A tryptophan flanked by two phenylalanines marks one edge of this site on the plasmid stabilization system protein from Planctomycetota. It sits on a short strand, beside helices that mix hydrophobic and charged side chains. The binder is a 124-residue nanobody.

Target sequence: MDERPFWFHPDASAEVLVAHDRYGEVTFKLAERFQDELERSRQTITRGPQVWPEYLYGTQRYLLKGFPYFIVYRAVPDRIEIIAVAHERQRPGYWADRTVS

Starting nanobody: QVKLEESGGGLVQAGGSLRLSCAASERRFNVMNSAWFRQAPGAEREFVAVIHWLGSSTYYADSVKGRFTISRDNAKVTVYLQMNNLKREDTAVYFCAVSLVNNPILKPEDYDYWGQGTQVTVSS

Structure prediction before any mutation:
């Protein structure tokens, strides 16, 4: 069982804040549902981080249910690094510079 | 920016309990990590407890573990510190703080927004 904690790249944290704010401008309940889906996704990824599709630059991706976002992550020995919380319409790999430090 | 307001401090007898609240002005608080720090007279600000917004994992300073509980209520945009079995050494100004980043954040410099503090005084 994988017990590695999530570690967010600062820009990925910012993307969560922006998305959460945008949904909250629609309704508080929608922002809450977005946050709940992120938590469900965390639980699912933690259960088996290796099982989700390979993606660009040595990452994997996990699609949020009911939202046009996916989590870009990579599992390293001591943590699961969240590289991006990306909107489906953004250019693939726009977060590439986050993977080299 | 996030404005934070602590409440619930006061004078309490040793062995007693208090519950501190930290209310935030903006819903984005709900996706930030929240912590309590404290500062006793003549001492540096020290870490007390943190709750991570994702997964709700918590971490406590050894001096308060088992006696203090950090929790959050996203509907009220509020984080709490339940302090039980209070001791004289718990006397301090208690500060609420939040961070935009999710990595280990046990140092004051890792926090982006701070409340003004609420006094807790534990008498014999």
């Amino acid at each position: 069982m994988d017990e590695r904690p999530f570690w967010f790249h600062p820009d990925a944290s910012a993307e969560v804040l922006v998305a959460h704010d945008r949904y909250g401008e629609v309704t508080f309940k929608l922002a809450e549902r977005f946050q709940d889906e992120l938590e469900r996704s965390r639980q699912t990824i933690t259960r088996g981080p290796q099982v989700w599709p390979e993606y660009l630059y040595g990452t994997q991706r996990y699609l949020l249910k009911g939202f046009p976002y996916f989590i870009v992550y990579r599992a390293v020995p001591d943590r699961i690094e969240i590289i991006a919380v990306a909107h489906e319409r953004q250019r693939p790999g726009y977060w590439a510079d986050r993977t080299v430090s | 920016q996030v404005k934070l307001e602590e409440s619930g401090g006061g004078l309490v007898q040793a062995g007693g309990s208090l519950r501190l609240s930290c209310a935030a002005s903006e819903r984005r608080f709900n996706v930030m990590n929240s912590a309590w720090f404290r500062q006793a007279p003549g001492a540096e600000r020290e870490f007390v407890a943190v709750i991570h917004w994702l997964g709700s994992s918590t971490y406590y300073a050894d001096s308060v573990k088992g006696r203090f509980t950090i929790s959050r209520d996203n509907a009220k945009v509020t984080v709490y510190l339940q302090m039980n079995n209070l001791k004289r050494e718990d006397t301090a100004v208690y500060f609420c703080a939040v961070s935009l980043v999710n990595n280990p954040i046990l140092k004051p410099e890792d926090y982006d927004y701070w409340g003004q503090g609420t006094q807790v005084t534990v008498s014999s």

All structures and outcomes here are computed by a structural model, so they are plausible predictions that no measurement has verified. Residues are numbered sequentially along each chain, not by an antibody scheme. Each variant mutates the baseline, the best design so far, and is compared with it.

## Variant 1: positions 31 and 103

If the binder is edited by V31L and N103M, it is predicted to bind much less strongly. In the baseline, CDR1's Val31 nestles among the target's Val16, Leu17, His20 and Gln35, while CDR3's Asn103 hydrogen-bonds to the target's Trp7. Leucine may crowd the first spot, and methionine lacks asparagine's amide. The variant has no reliable placement on the target, so these remain inferences.

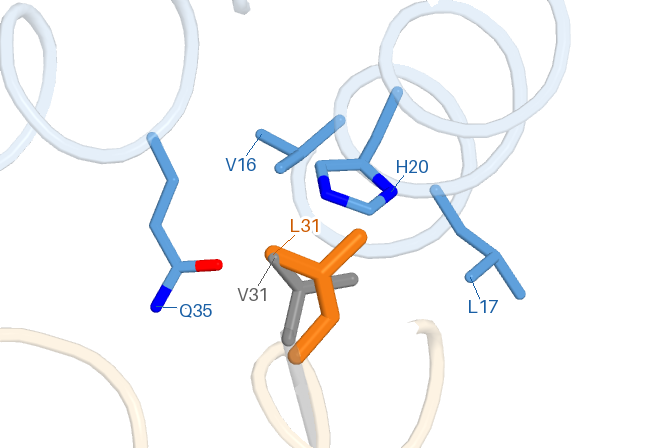
V31L beside the target's Val16, Leu17, His20 and Gln35, with the old side chain gray, the new one orange and target residues blue. Each close-up shows one of several predicted models, with close polar atoms joined by dashes; the text follows the consensus of the predictions, so the two can differ.

## Variant 2: position 30

Scoring N30S suggests poorer binding. Asn30 in CDR1 hydrogen-bonds through its backbone to the target's Gln35. Serine could make the same bond, yet the model finds no settled complex, and the contacts do not say why.

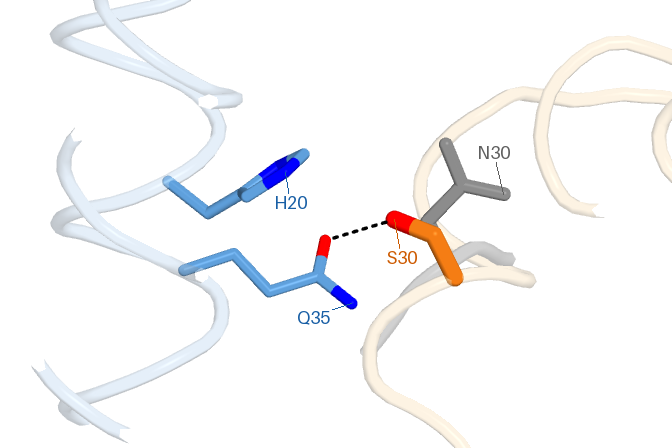
N30S with the target's His20 and Gln35.

## Variant 3: positions 31 and 100

Here V31A and L100F sharply lower predicted binding, leaving the binder's position uncertain. Alanine would fill less of Val31's hollow. Phenylalanine adds bulk in CDR3, where Leu100 rests on the target's Leu17 and makes a backbone hydrogen bond to Ser13. Either could contribute.

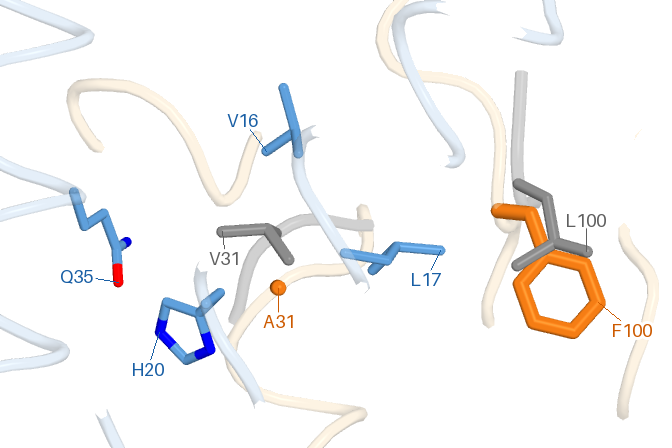
V31A and L100F with the target's Val16, Leu17, His20 and Gln35.

## Variant 4: positions 100 and 103

With L100F and N103Q, the binder is expected to bind less strongly. Phe100 lies against the target's Ser13 and Leu17 but lacks the backbone bond to Ser13. The longer Gln103 still touches the target's Trp7 but no longer hydrogen-bonds to it. Since a complex can form with Phe100, Ala31 probably contributes to the previous variant's larger drop.

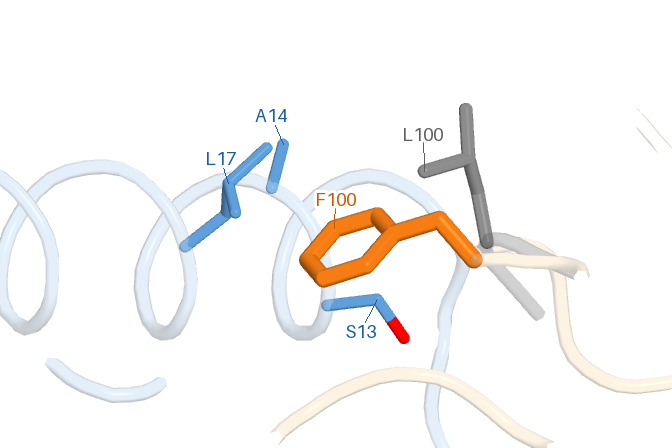
L100F with the target's Ser13, Ala14 and Leu17.

## Variant 5: positions 31 and 54

Scoring V31F with L54Y suggests far poorer binding. Leu54 in CDR2 fits among the target's Phe6, Phe8, Leu38, Glu39 and Arg42. Both mutations put aromatic rings where smaller aliphatic side chains are already well surrounded. Crowding is plausible, though there is no dependable structure to show it.

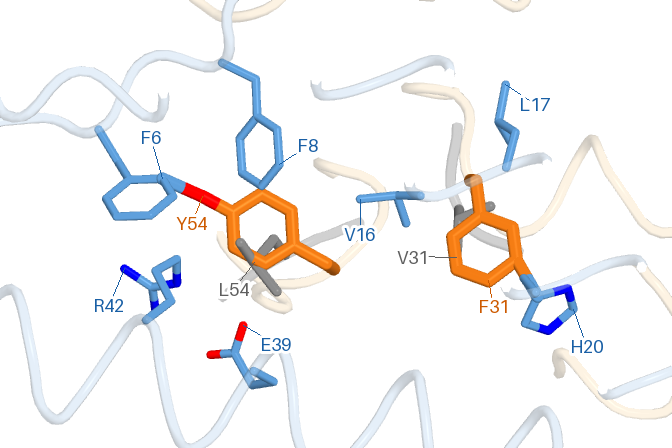
L54Y and V31F with the target's Phe6, Phe8, Val16, Leu17, His20, Glu39 and Arg42.

## Variant 6: positions 30 and 102

Here N30K and N102E greatly lower modelled binding, and no clear arrangement emerges. Both exchange a neutral amide for a longer, charged side chain. CDR3's Asn102 lies on the target's Phe8 and hydrogen-bonds to Ser13, and a carboxylate might be costly to bury there. The effect of Lys30 cannot be separated out.

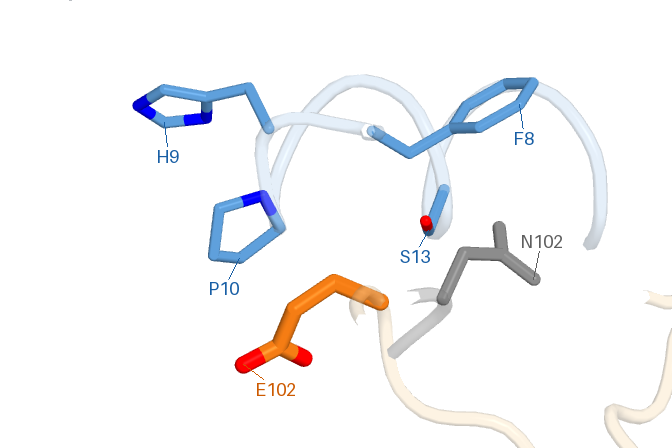
N102E with the target's Phe8, His9, Pro10 and Ser13.

## Variant 7: positions 54 and 112

If the binder carries L54I and D112E, it is predicted to bind more strongly. Ile54 keeps leucine's partners on the target, Phe6, Phe8, Leu38, Glu39 and Arg42, while CDR3 position 112 has no lasting contact before or after. Elsewhere, the binder's Arg28 now reaches the target's Leu17, and its Trp53 reaches Phe8. Isoleucine's different branching may seat the loops better, though neither mutation is tested alone. Both enter the baseline.

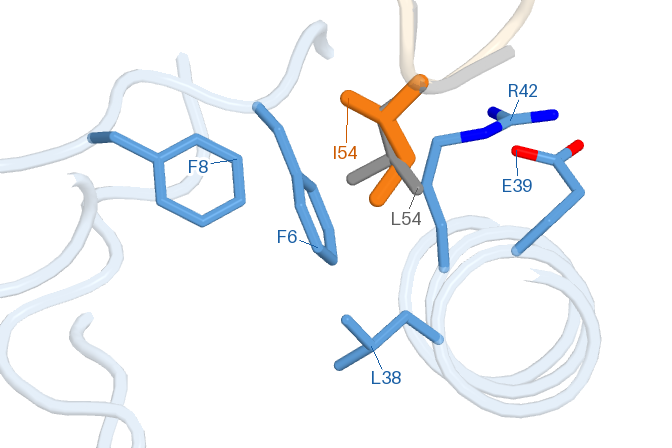
L54I with the target's Phe6, Phe8, Leu38, Glu39 and Arg42.

## Variant 8: positions 27 and 54

Scoring R27L with I54V suggests much poorer binding. In CDR1, Leu27 touches the target's Phe28 just as arginine does. Val54 keeps the target's Phe8 and Arg42 but loses Phe6, Leu38 and Glu39, and the binder's Arg28 slips off the target's Leu17. Valine, one carbon shorter than isoleucine, appears to underfill this pocket.

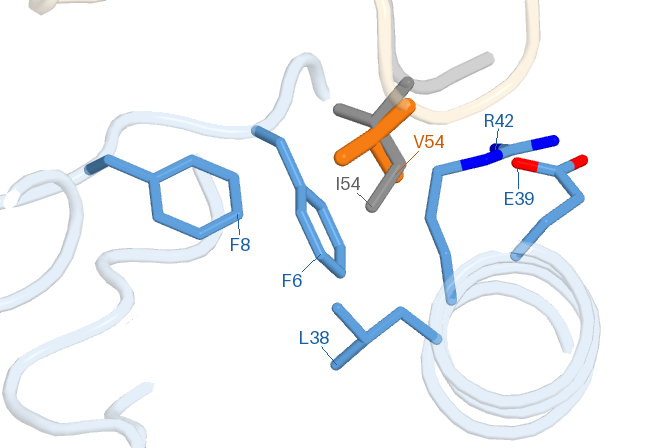
I54V with the target's Phe6, Phe8, Leu38, Glu39 and Arg42.

## Variant 9: positions 57 and 101

Here S57D and V101I raise predicted binding, and both join the baseline. The first adds a negative charge to CDR2, and the second a carbon to CDR3. Val101 touches the target's Pro10 in the starting design, but by now neither position has a persistent contact, with or without its mutation. The contacts leave this gain unexplained.

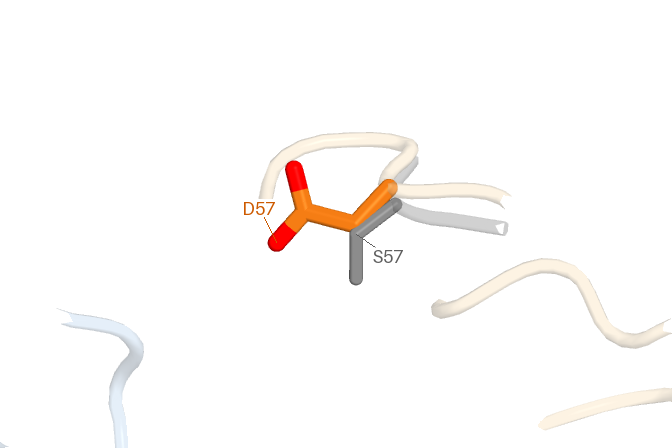
S57D, with no target residue near enough to draw.

## Variant 10: position 53

If the binder is edited by W53F, it is expected to bind far less strongly. Trp53 in CDR2 spans the target's Phe8, Val16, Gln35 and Leu38, whereas phenylalanine reaches only Phe8 and Val16. This single mutation suggests that an aromatic ring is not enough: the full breadth of the indole is needed to bridge strand and helices.

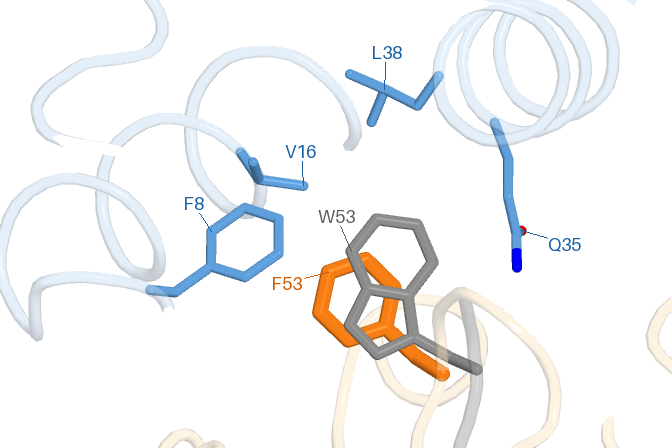
W53F with the target's Phe8, Val16, Gln35 and Leu38.

## Variant 11: positions 27 and 53

Scoring R27S with W53H suggests far poorer binding, with no well-defined complex. Serine is probably too short to reach the target's Phe28 as Arg27 does. Histidine is smaller and more polar than Trp53, a likely mismatch for that largely hydrophobic patch, although the two effects are entangled.

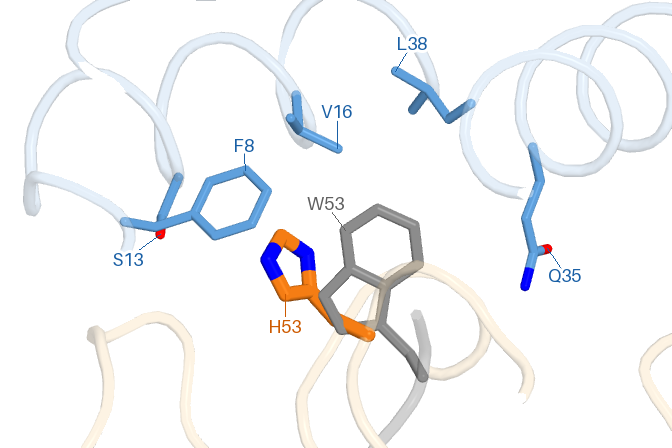
W53H with the target's Phe8, Ser13, Val16, Gln35 and Leu38.

## Variant 12: positions 30 and 100

Here N30P and L100I lower computed binding by a wide margin. Pro30 touches the target's His20, but the backbone bond to Gln35 is gone. Ile100 stays on the target's Leu17 and regains the Ser13 backbone bond, which Leu100 no longer shows in this baseline. Meanwhile the binder's Arg27 leaves the target's Phe28, its Arg28 loses a salt bridge to Asp21, and its Ile54 loses Leu38. Proline's rigid backbone may be reshaping CDR1.

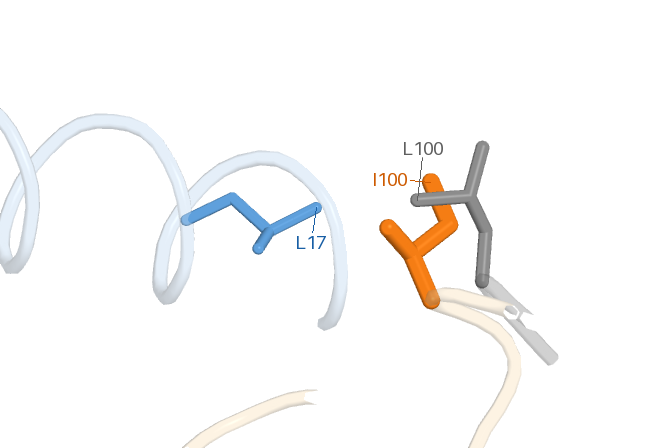
L100I with the target's Leu17.

## Variant 13: positions 54 and 100

With I54V and L100I, the binder is predicted to bind much less strongly. Val54 again gives up the target's Phe6, Leu38 and Glu39. Ile100 touches and hydrogen-bonds to the target's Ser13 but leaves Leu17. The repeated losses strengthen the case that valine is too small at 54, though Ile100 may share the cost.

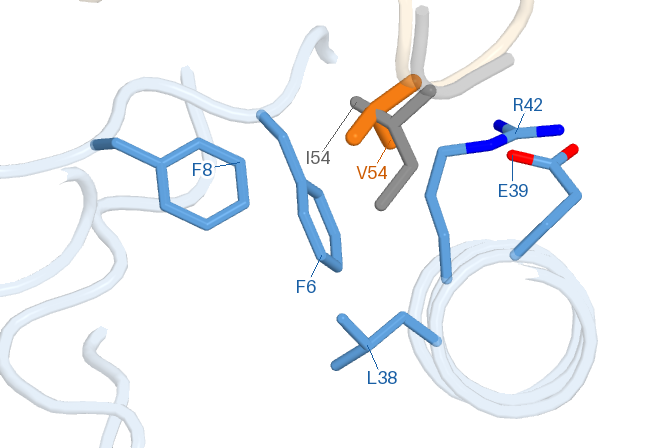
I54V with the target's Phe6, Phe8, Leu38, Glu39 and Arg42.

## Variant 14: positions 28 and 55

Scoring R28Y with G55A suggests much poorer binding. Tyr28 still lies against the target's Leu17 and Asp21 but cannot form arginine's salt bridge, and the binder's Glu26 now sits near Asp21, bringing like charges together. In CDR2, Ala55 keeps glycine's backbone bond to the target's Glu39 and adds contact with Arg42, while neighboring Ile54 loses the target's Phe6 and Leu38. Both charge mismatch and a displaced loop are plausible causes.

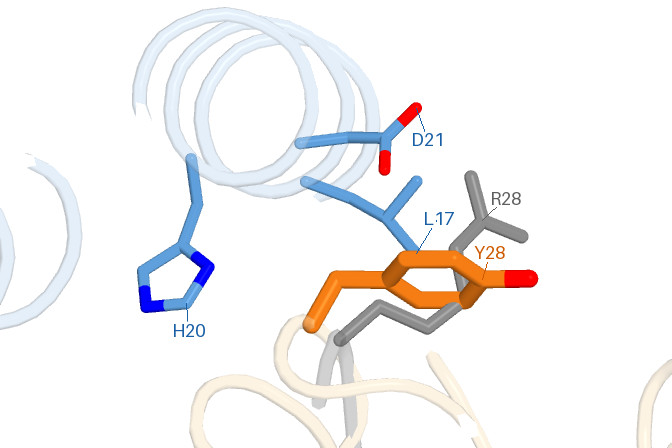
R28Y with the target's Leu17, His20 and Asp21.

## Variant 15: positions 32 and 102

Here M32I and N102Y steeply lower predicted binding. CDR1's Ile32 keeps methionine's contact with the target's Leu17. Tyr102 spreads across the target's Phe6, Trp7 and Phe8 but lacks asparagine's hydrogen bond to Ser13. The wider aromatic contact apparently cannot offset that loss, or else the branched Ile32 fits poorly.

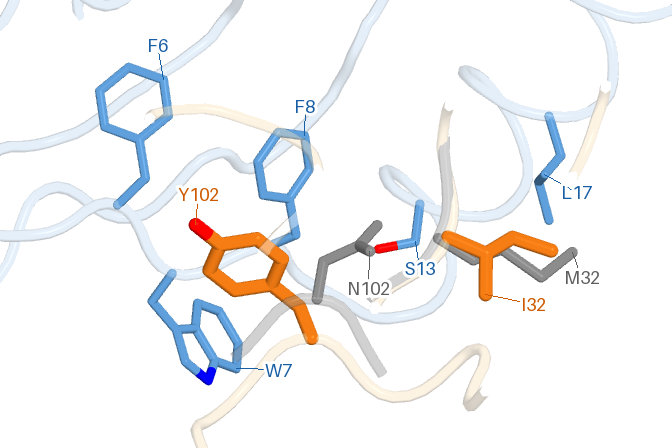
N102Y and M32I with the target's Phe6, Trp7, Phe8, Ser13 and Leu17.

## Variant 16: position 31

If the binder is edited by V31Y, it is expected to bind far less strongly. The model cannot place it with any certainty, and this time the change at 31 stands alone. Tyrosine is probably too large for the hollow between the target's Val16, Leu17, His20 and Gln35. With the leucine, alanine and phenylalanine variants, this suggests a close fit to valine.

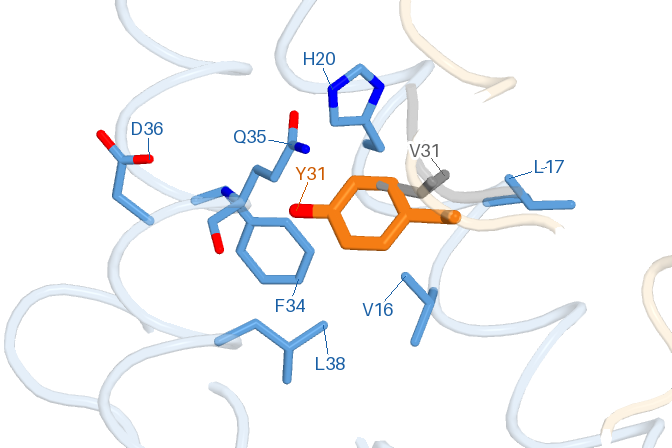
V31Y with the target's Val16, Leu17, His20, Phe34, Gln35, Asp36 and Leu38.

## Variant 17: position 27

Scoring R27I suggests better binding, and the mutation is carried forward. Arg27 touches only the target's Phe28 and forms no salt bridge. Ile27 keeps that contact and adds the target's His20, so a compact hydrophobic side chain seems to suit these rings. The earlier Leu27 shows no His20 contact, but its pairing with I54V obscures its own effect.

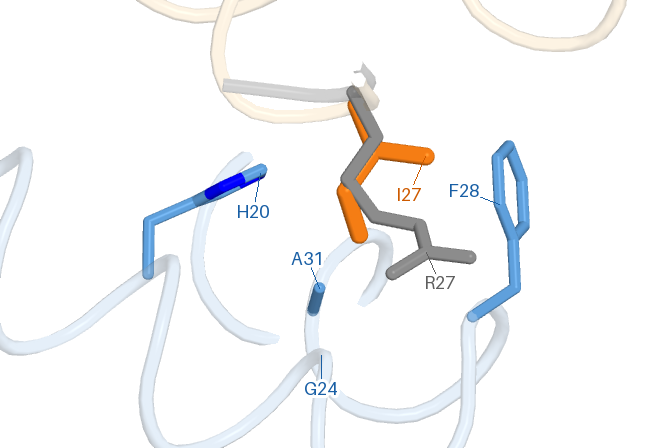
R27I with the target's His20, Gly24, Phe28 and Ala31.

## Variant 18: position 30

Here N30S, applied to the current baseline, greatly lowers predicted binding. Ser30 retains the backbone bond to the target's Gln35, so the contacts do not explain the drop. Serine fares worse in both backgrounds, perhaps because the asparagine side chain helps hold CDR1 in shape.

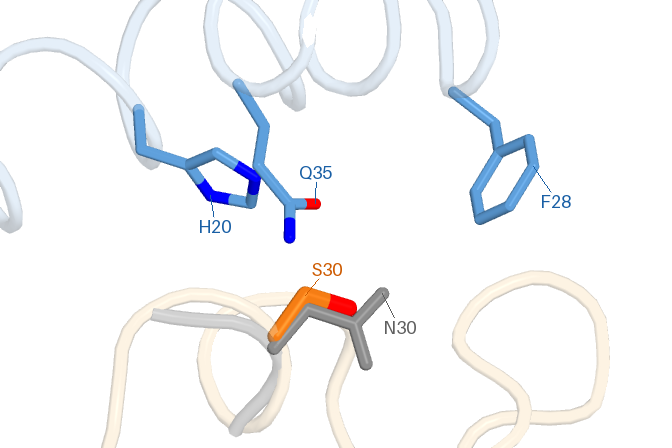
N30S with the target's His20, Phe28 and Gln35.

## The resulting design

The best design is variant 17, which carries R27I, L54I, S57D, V101I and D112E. It is predicted to bind far better than the starting nanobody, and its modelled interface is well defined.

Final nanobody: QVKLEESGGGLVQAGGSLRLSCAASEIRFNVMNSAWFRQAPGAEREFVAVIHWIGSDTYYADSVKGRFTISRDNAKVTVYLQMNNLKREDTAVYFCAVSLINNPILKPEDYEYWGQGTQVTVSS

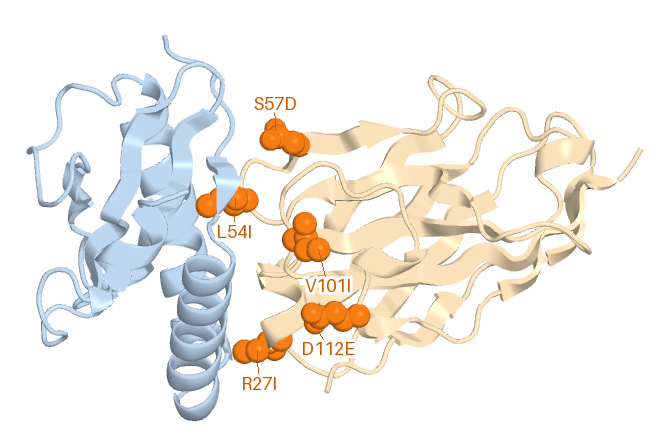
The whole final complex, with the target pale blue, the binder pale orange and side chains that differ from the start as orange spheres.

## What the target wants

The predictions favor a closely fitted hydrophobic center on the binder: valine at 31 against the target's Val16, Leu17, His20 and Gln35, a broad tryptophan at 53 bridging Phe8 and the helices, and isoleucine at 54 reaching Phe6, Phe8 and Leu38. At the edge, they favor isoleucine at 27 against the target's His20 and Phe28. The binder's Met32 and Leu100 cover the target's Leu17.

Around this center, they favor a positive charge at binder position 28 for the target's Asp21, and asparagine at 30 and glycine at 55, whose backbones bond to Gln35 and Glu39. Small amides are retained at 102 and 103, beside the target's Phe8 and Trp7. The evidence at 28, 32, 55, 100, 102 and 103 comes only from paired mutations, as does that for Asp57, Ile101 and Glu112, which make no steady contact.

The predictions argue most directly against tyrosine at 31, a smaller ring at 53 and serine at 30. Paired mutations also caution against other size changes at 31, valine or tyrosine at 54, proline at 30, and giving up a hydrogen bond or salt bridge for extra bulk.